An exposed β-strand edge beside a patch of aromatic side chains poses a double chemical problem: the backbone offers hydrogen bonds with strict geometry, while the rings offer an uneven, greasy surface. Here that site belonged to an acyl-CoA thioesterase from an Acidobacteriota bacterium, and its partner was a 68-residue minibinder. All the structures and binding outcomes below were computed, not measured.

Target sequence: MRRAVTAVRVRYPEVDRMGVVHHTHFFVWFEIGRTELLRHLGCTYAELEEQGIFMPVVEVFCRYRSPARYDELLEVETALQEVSISRVAFSYHLRRTGSDRVLAEGRTVHATVNRGGEVIRLPVTYRDLLSRP

Starting binder: MREYEIVLTEEQALEGFAEAARLWAYGLVSEFSARRLPDGTWHARIVADDDVELPFDADGRVRLRVRR

Modelled complex:
Amino acid sequence: MRRAVTAVRVRYPEVDRMGVVHHTHFFVWFEIGRTELLRHLGCTYAELEEQGIFMPVVEVFCRYRSPARYDELLEVETALQEVSISRVAFSYHLRRTGSDRVLAEGRTVHATVNRGGEVIRLPVTYRDLLSRP
Amino acid sequence: MREYEIVLTEEQALEGFAEAARLWAYGLVSEFSARRLPDGTWHARIVADDDVELPFDADGRVRLRVRR
Repeated sequence: MRRAVTAVRVRYPEVDRMGVVHHTHFFVWFEIGRTELLRHLGCTYAELEEQGIFMPVVEVFCRYRSPARYDELLEVETALQEVSISRVAFSYHLRRTGSDRVLAEGRTVHATVNRGGEVIRLPVTYRDLLSRP
Repeated sequence: MREYEIVLTEEQALEGFAEAARLWAYGLVSEFSARRLPDGTWHARIVADDDVELPFDADGRVRLRVRR
């Protein structure tokens, strides 16, 4: 399973007056994680979109276990779960740096579409690139 | 925790994602999932604290509130 660990830090604008994360949602951190994973695999969103391939989210799942606080250093572990003809799925686990405890977990499924929003086949070169060990 | 299922327009789903994320930060939502249906609407499932109200107004907006 292809995966990457990306560091994120809870910033001051992301917390409320009680010190609990405010305006920050795990989907933003998940997006950072999958963007970095694709970059490590040599398959950036920018390159895909230049080739006319877009990957909008069509399914999302999140399970929240514990809150995050200002100035905490977190790690989002992002993994490719599935690469099919017209779909790519990612999983996510959010942890504090140095801890095995999962704060949140998630999954997103993305359809591969053209500029007009029609479902297309993900070209075999990209499917091979994303599927390599 | 209570489980809610609802069909949302795409605009409602975008608002619901943002509101669920806010309530996540306070520990009031424990799960959120959504799937886009072929007609362009979204089927969403939310697991939230018993004190959270999930009102949906006549304009199709989703608001999540904490009940005191």

At the start, the binder's second strand ran along the target's edge, with binder Ser30, Phe32, Ala34 and Arg36 making backbone hydrogen bonds to target Tyr64, Cys62, Val60 and Val58, respectively. From the binder's helix, Phe17 met target Phe27 and Val60, while Trp24 met target Phe26 and Tyr64. This was the first working design.

## A25S + E31K

The A25S + E31K variant was predicted to be about as good a binder as the working design, and was not kept. In the helix, Ser25 grazed target Pro67, much as alanine had. On the strand, Lys31 traded a salt bridge to target Arg63 for a meeting of like charges, suggesting that the bridge contributed little.

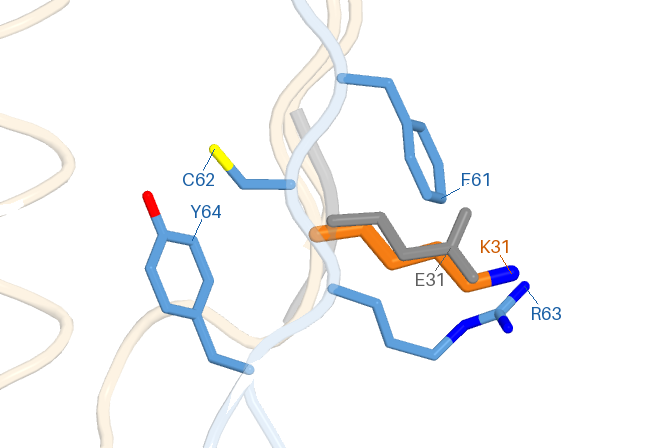
E31K beside target Phe61 and Arg63, with the old side chain gray, the new one orange and target residues blue. In every panel, a dashed line is a polar contact in that particular model; only those that persist from model to model count as bonds in the text.

## W42F

Following W42F, the modelled complex showed essentially unchanged binding. Trp42, on the binder's third strand, had rested against target Val58, whereas the smaller ring found no lasting contact. That touch seemed dispensable here, though tryptophan stayed.

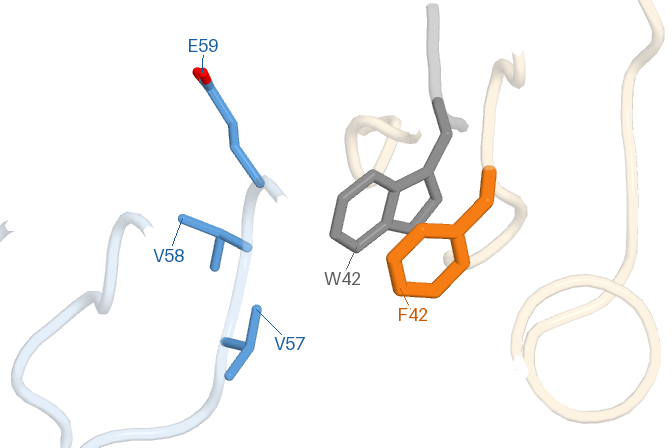
W42F near target Val57, Val58 and Glu59.

## A21L + E31Y + A34L

With A21L + E31Y + A34L, the binder was expected to bind less tightly. Its Ala21 had brushed target Thr24 and His25, while Glu31 and Ala34 lay on the pairing strand. Added bulk may have crowded the interface, but the variant could not be placed reliably.

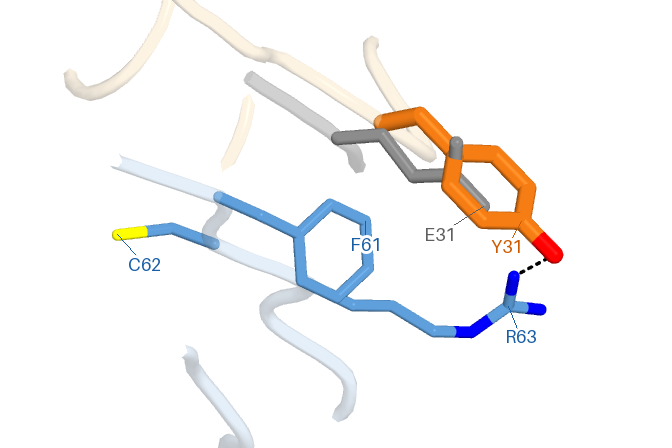
E31Y beside target Phe61, Cys62 and Arg63.

## F32D + R36Y

According to the model, F32D + R36Y likely diminished binding greatly. Both positions had made backbone bonds to the target strand, and no dependable arrangement emerged afterward. Aspartate is a poor strand former and dislikes greasy surroundings, although its effect could not be separated from the tyrosine's.

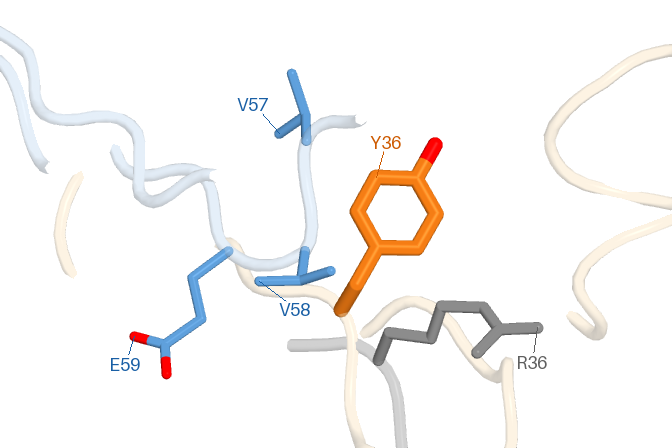
R36Y laid onto the earlier design's pose, near target Val57, Val58 and Glu59.

## A25P

Predicted binding improved under A25P, which entered the working design. Near the end of the binder's helix, alanine had skimmed target Val20 and Pro67, and proline only skimmed Pro67 and Ala68. Next door, however, binder Trp24 gained target Trp29, Leu94 and Ala104. Proline's constrained backbone may have helped seat that ring among hydrophobic residues.

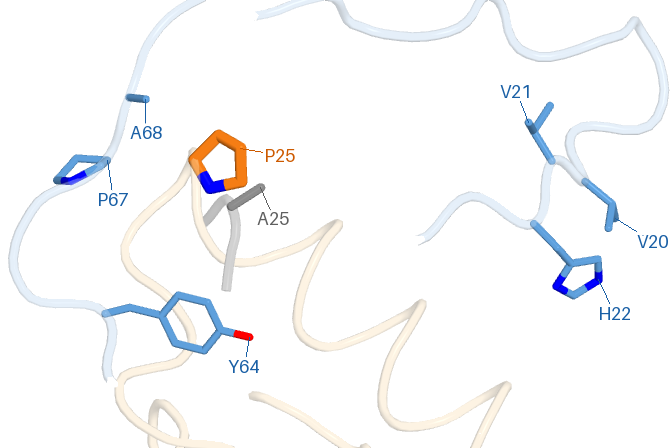
A25P with target Val20, Pro67 and Ala68.

## E31Q + F32Y + A48V

The computed effect of E31Q + F32Y + A48V was favorable, and all were carried forward. Gln31 gave up the salt bridge but stayed against target Phe61. Tyr32 kept phenylalanine's contacts with target Val60 and Cys62, and third-strand position 48 remained outside the interface. Elsewhere, binder Phe17, Trp24 and Trp42 gained target Phe30, Leu74 and Val57, respectively, hinting at a snugger fit that no single replacement could claim.

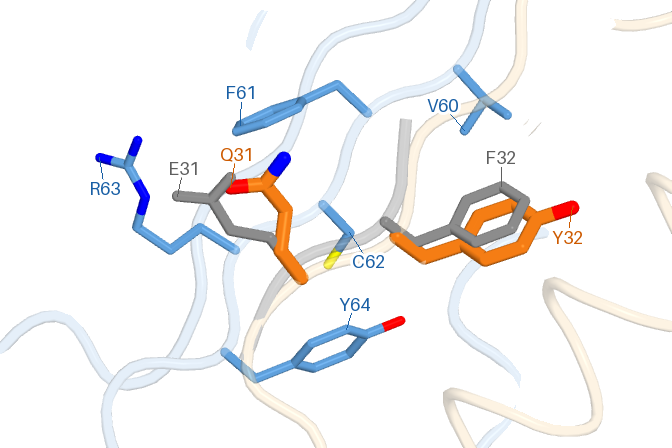
E31Q and F32Y along target Val60 through Tyr64.

## Y32L

The Y32L variant was a worse predicted binder than the working design. Leucine preserved the backbone bond to target Cys62 but leaned on target Phe27 instead of Val60. Binder Leu14 lost target Phe27, and binder Phe17 lost target Phe26 and Phe30. An aromatic ring here may support the helix's packing.

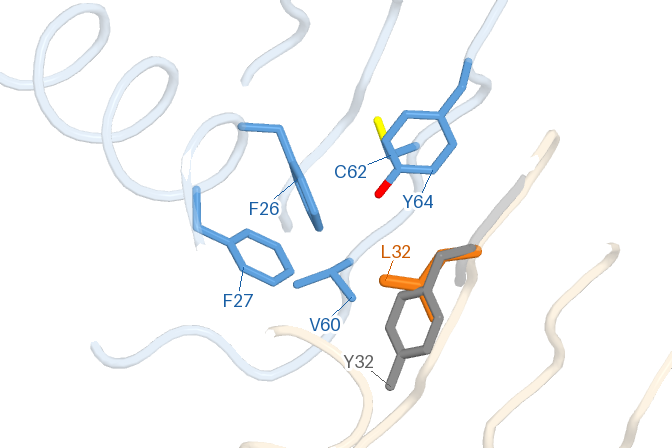
Y32L among target Phe27, Val60 and Cys62.

## F17L + W24A

Following F17L + W24A, the modelled complex showed severely impaired binding and a shifted pose. Binder Phe17 had nestled among target Phe26, Phe27, Phe30, Val60 and Cys62; leucine reached only Phe27. Binder Trp24 had filled a pocket including target Phe26, Tyr64, Pro67, Leu74 and Leu103, and hydrogen-bonded to the Ser66 backbone; alanine met only target His23 and Tyr64. Lost hydrophobic burial at either position could explain the drop.

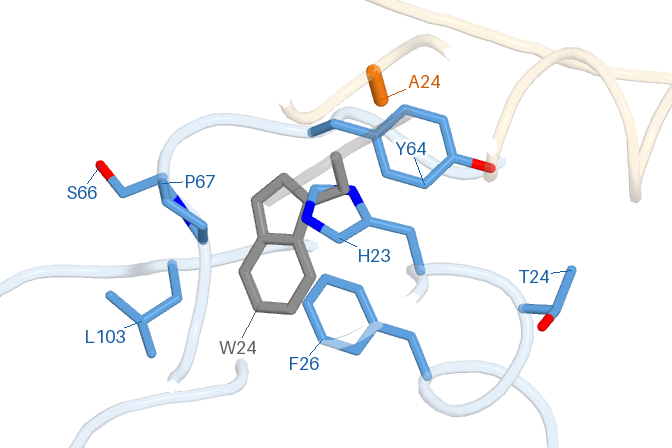
W24A with target His23, Phe26, Tyr64 and Ser66.

## W24E

With W24E, the binder was expected to bind far less tightly. Glutamate hydrogen-bonded to target His23 and touched Tyr64, but abandoned the deeper pocket and the Ser66 bond. This single replacement showed that position 24 mattered in itself, probably because a carboxylate cannot stand in for a large buried ring.

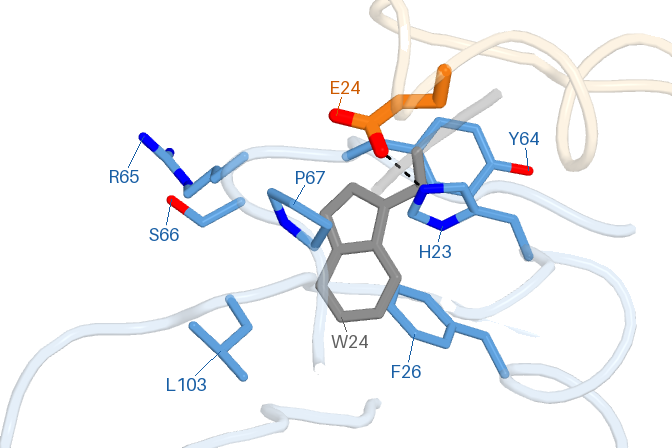
W24E with target His23, Tyr64, Ser66 and Leu103.

## G27V

The model suggested that G27V diminished binding. This binder loop glycine had lightly touched target Pro67, while valine made no consistent contact. The binder shifted, and its Phe17 lost target Phe26 and Phe27. Glycine may permit a turn that β-branched valine resists.

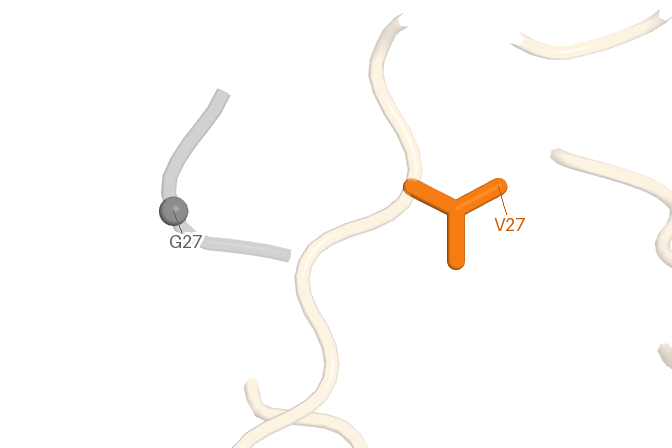
G27V with the old binder laid onto the new pose and no target residue close enough to draw.

## P25A

Predicted binding was sharply impaired under P25A. Proline had by now settled against target Tyr70, and the restored alanine had no stable partner. Binder Trp24 also lost target Ala68 and its bond to Ser66, supporting the idea that proline positioned its neighbor.

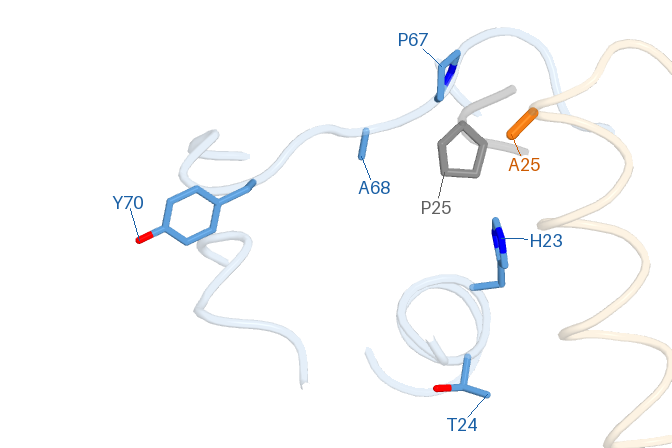
P25A near target Pro67, Ala68 and Tyr70.

## I6V + A18N

The modelled effect of I6V + A18N was favorable, and both joined the working design. Where helix residue Ala18 had just reached target His23, asparagine hydrogen-bonded to the backbone of target Phe27. Binder Leu14 also gained target Val57. The new bond is a plausible cause, though Val6, away from the target on the first strand, could have helped indirectly.

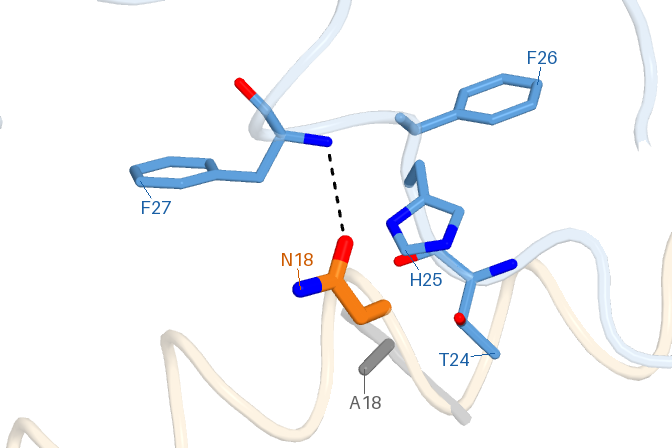
A18N beside target Thr24, His25, Phe26 and Phe27.

## W24F + Y32F + W42L

The W24F + Y32F + W42L variant was predicted to be a far worse binder than the working design. In a shifted pose, Phe24 left the pocket and made a backbone hydrogen bond to target His22. Phe32 kept its strand contacts and added target Phe27, while Leu42 lost target Val57 and Val58. The vacated pocket was the likeliest cause, but was not tested alone here.

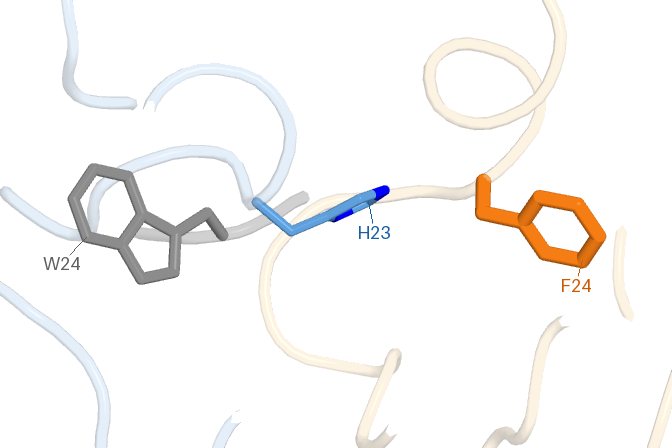
W24F near target His23, with the old binder laid onto the new pose.

## W24V

Following W24V, the computed complex showed greatly impaired binding. Of the target's pocket residues, valine retained only Tyr64, and binder Leu14 and Phe17 lost contacts too. Hydrophobicity alone appeared insufficient without the indole's reach and hydrogen-bond donor.

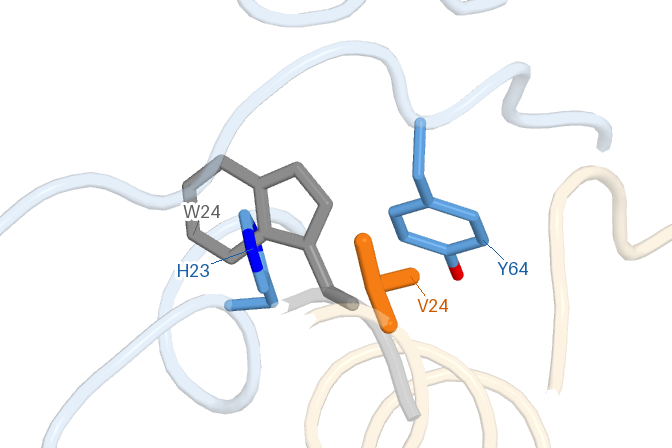
W24V near target His23 and Tyr64, with the old binder laid onto the new pose.

## F17M + A21P + R22D

With F17M + A21P + R22D, much weaker binding was expected. The pose moved, and Met17 exchanged the aromatic cluster for a backbone bond to target His23. Position 21 went from target Phe26 to His22, which Asp22, unlike arginine, no longer contacted. A proline within the helix may have distorted it, but the lost ring or reversed charge could also be responsible.

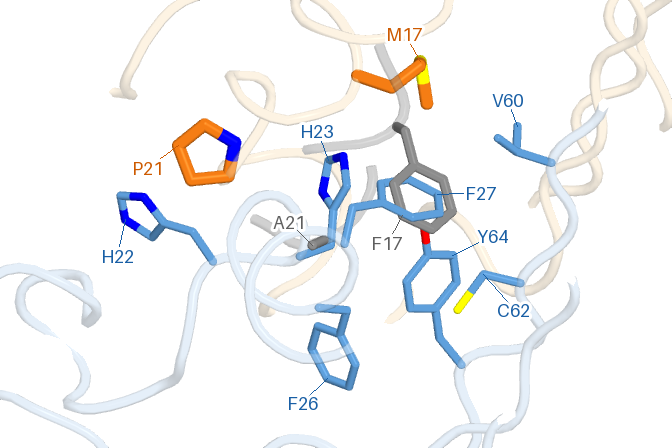
F17M and A21P with target His22, His23, Phe26 and Phe27.

## L14F + N18Y

By the model's account, L14F + N18Y likely weakened binding. On the helix, Phe14 kept target Phe27 but lost Val57. Tyr18 lay against target His25 without asparagine's hydrogen bond. The larger rings apparently failed to repay the contacts they removed.

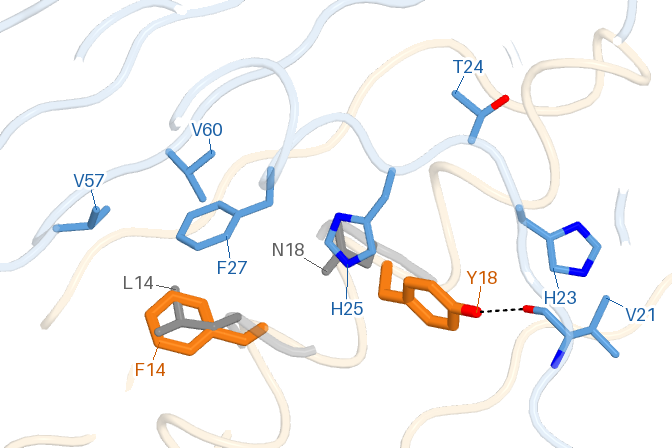
L14F and N18Y with target His25, Phe27 and Val57.

## A20I + W24L

Computed binding fell steeply under A20I + W24L. Ile20 lost alanine's faint touch on target Tyr64, and Leu24 held only that tyrosine out of the whole pocket. The resemblance to W24V pointed to the missing tryptophan, without clearing the isoleucine.

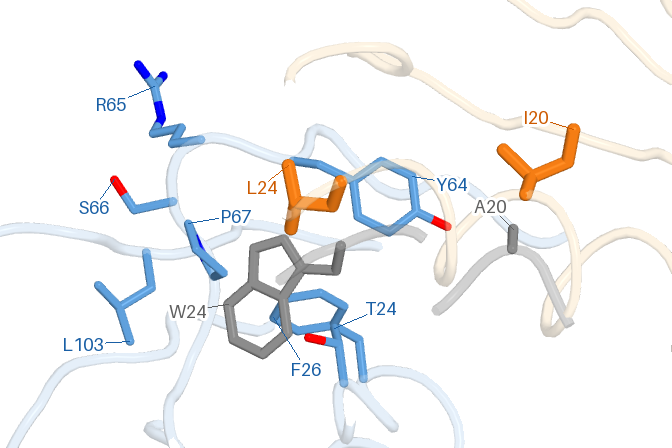
A20I and W24L with target Phe26, Tyr64, Ser66 and Leu103.

## R22F

The predicted effect of R22F was detrimental. Phenylalanine kept this helix position's contact with target His22 and added Pro13, while binder Leu14 lost target Val57. These small changes did not clearly explain the result.

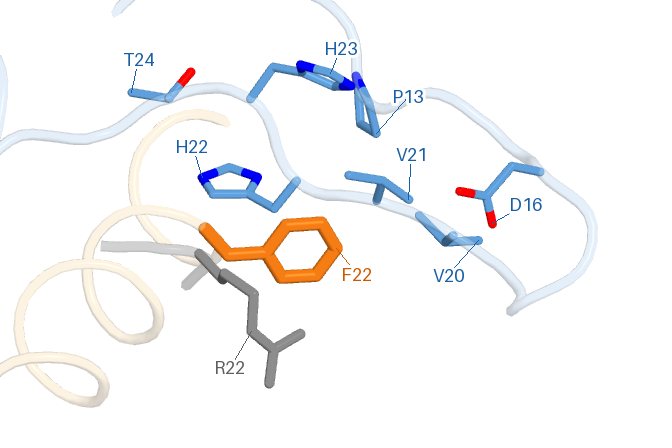
R22F near target Pro13, Asp16 and His22.

## What this target wants

The best design combined I6V + A18N + A25P + E31Q + F32Y + A48V. It was predicted to bind far better than the start, with a confidently modelled interface.

Final binder: MREYEVVLTEEQALEGFNEAARLWPYGLVSQYSARRLPDGTWHARIVVDDDVELPFDADGRVRLRVRR

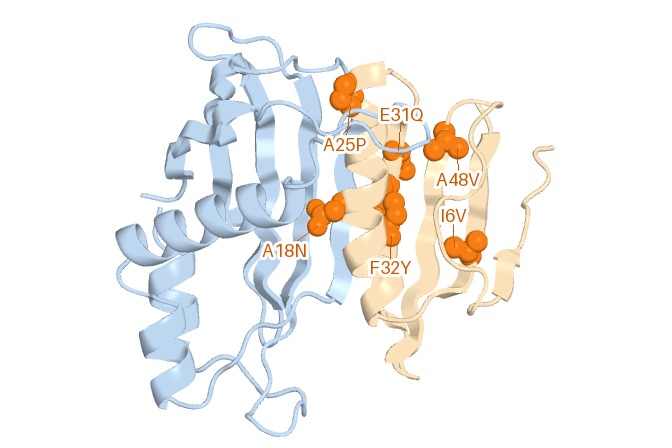
The final complex, with the target pale blue, the binder pale orange and side chains that differ from the start as orange spheres.

The predictions favor a binder that pairs with the target's strand edge through positions 30, 32, 34 and 36, and covers the adjacent hydrophobic surface with a helix. The clearest preference is tryptophan at 24, filling the pocket and bonding to the backbone of target Ser66, with proline beside it at 25. Glycine at 27 and an aromatic ring at 32 are also favored, as is arginine over phenylalanine at 22. Binder Leu14 and Phe17 supply hydrophobic packing and Asn18 a hydrogen bond, though these were only varied alongside other replacements.

The salt bridge to target Arg63 appears optional, as does tryptophan at 42. The predictions argue against smaller or charged residues at 24 and valine in the loop at 27, and more tentatively against aspartate at 32, proline at 21 or extra bulk at 21 and 34.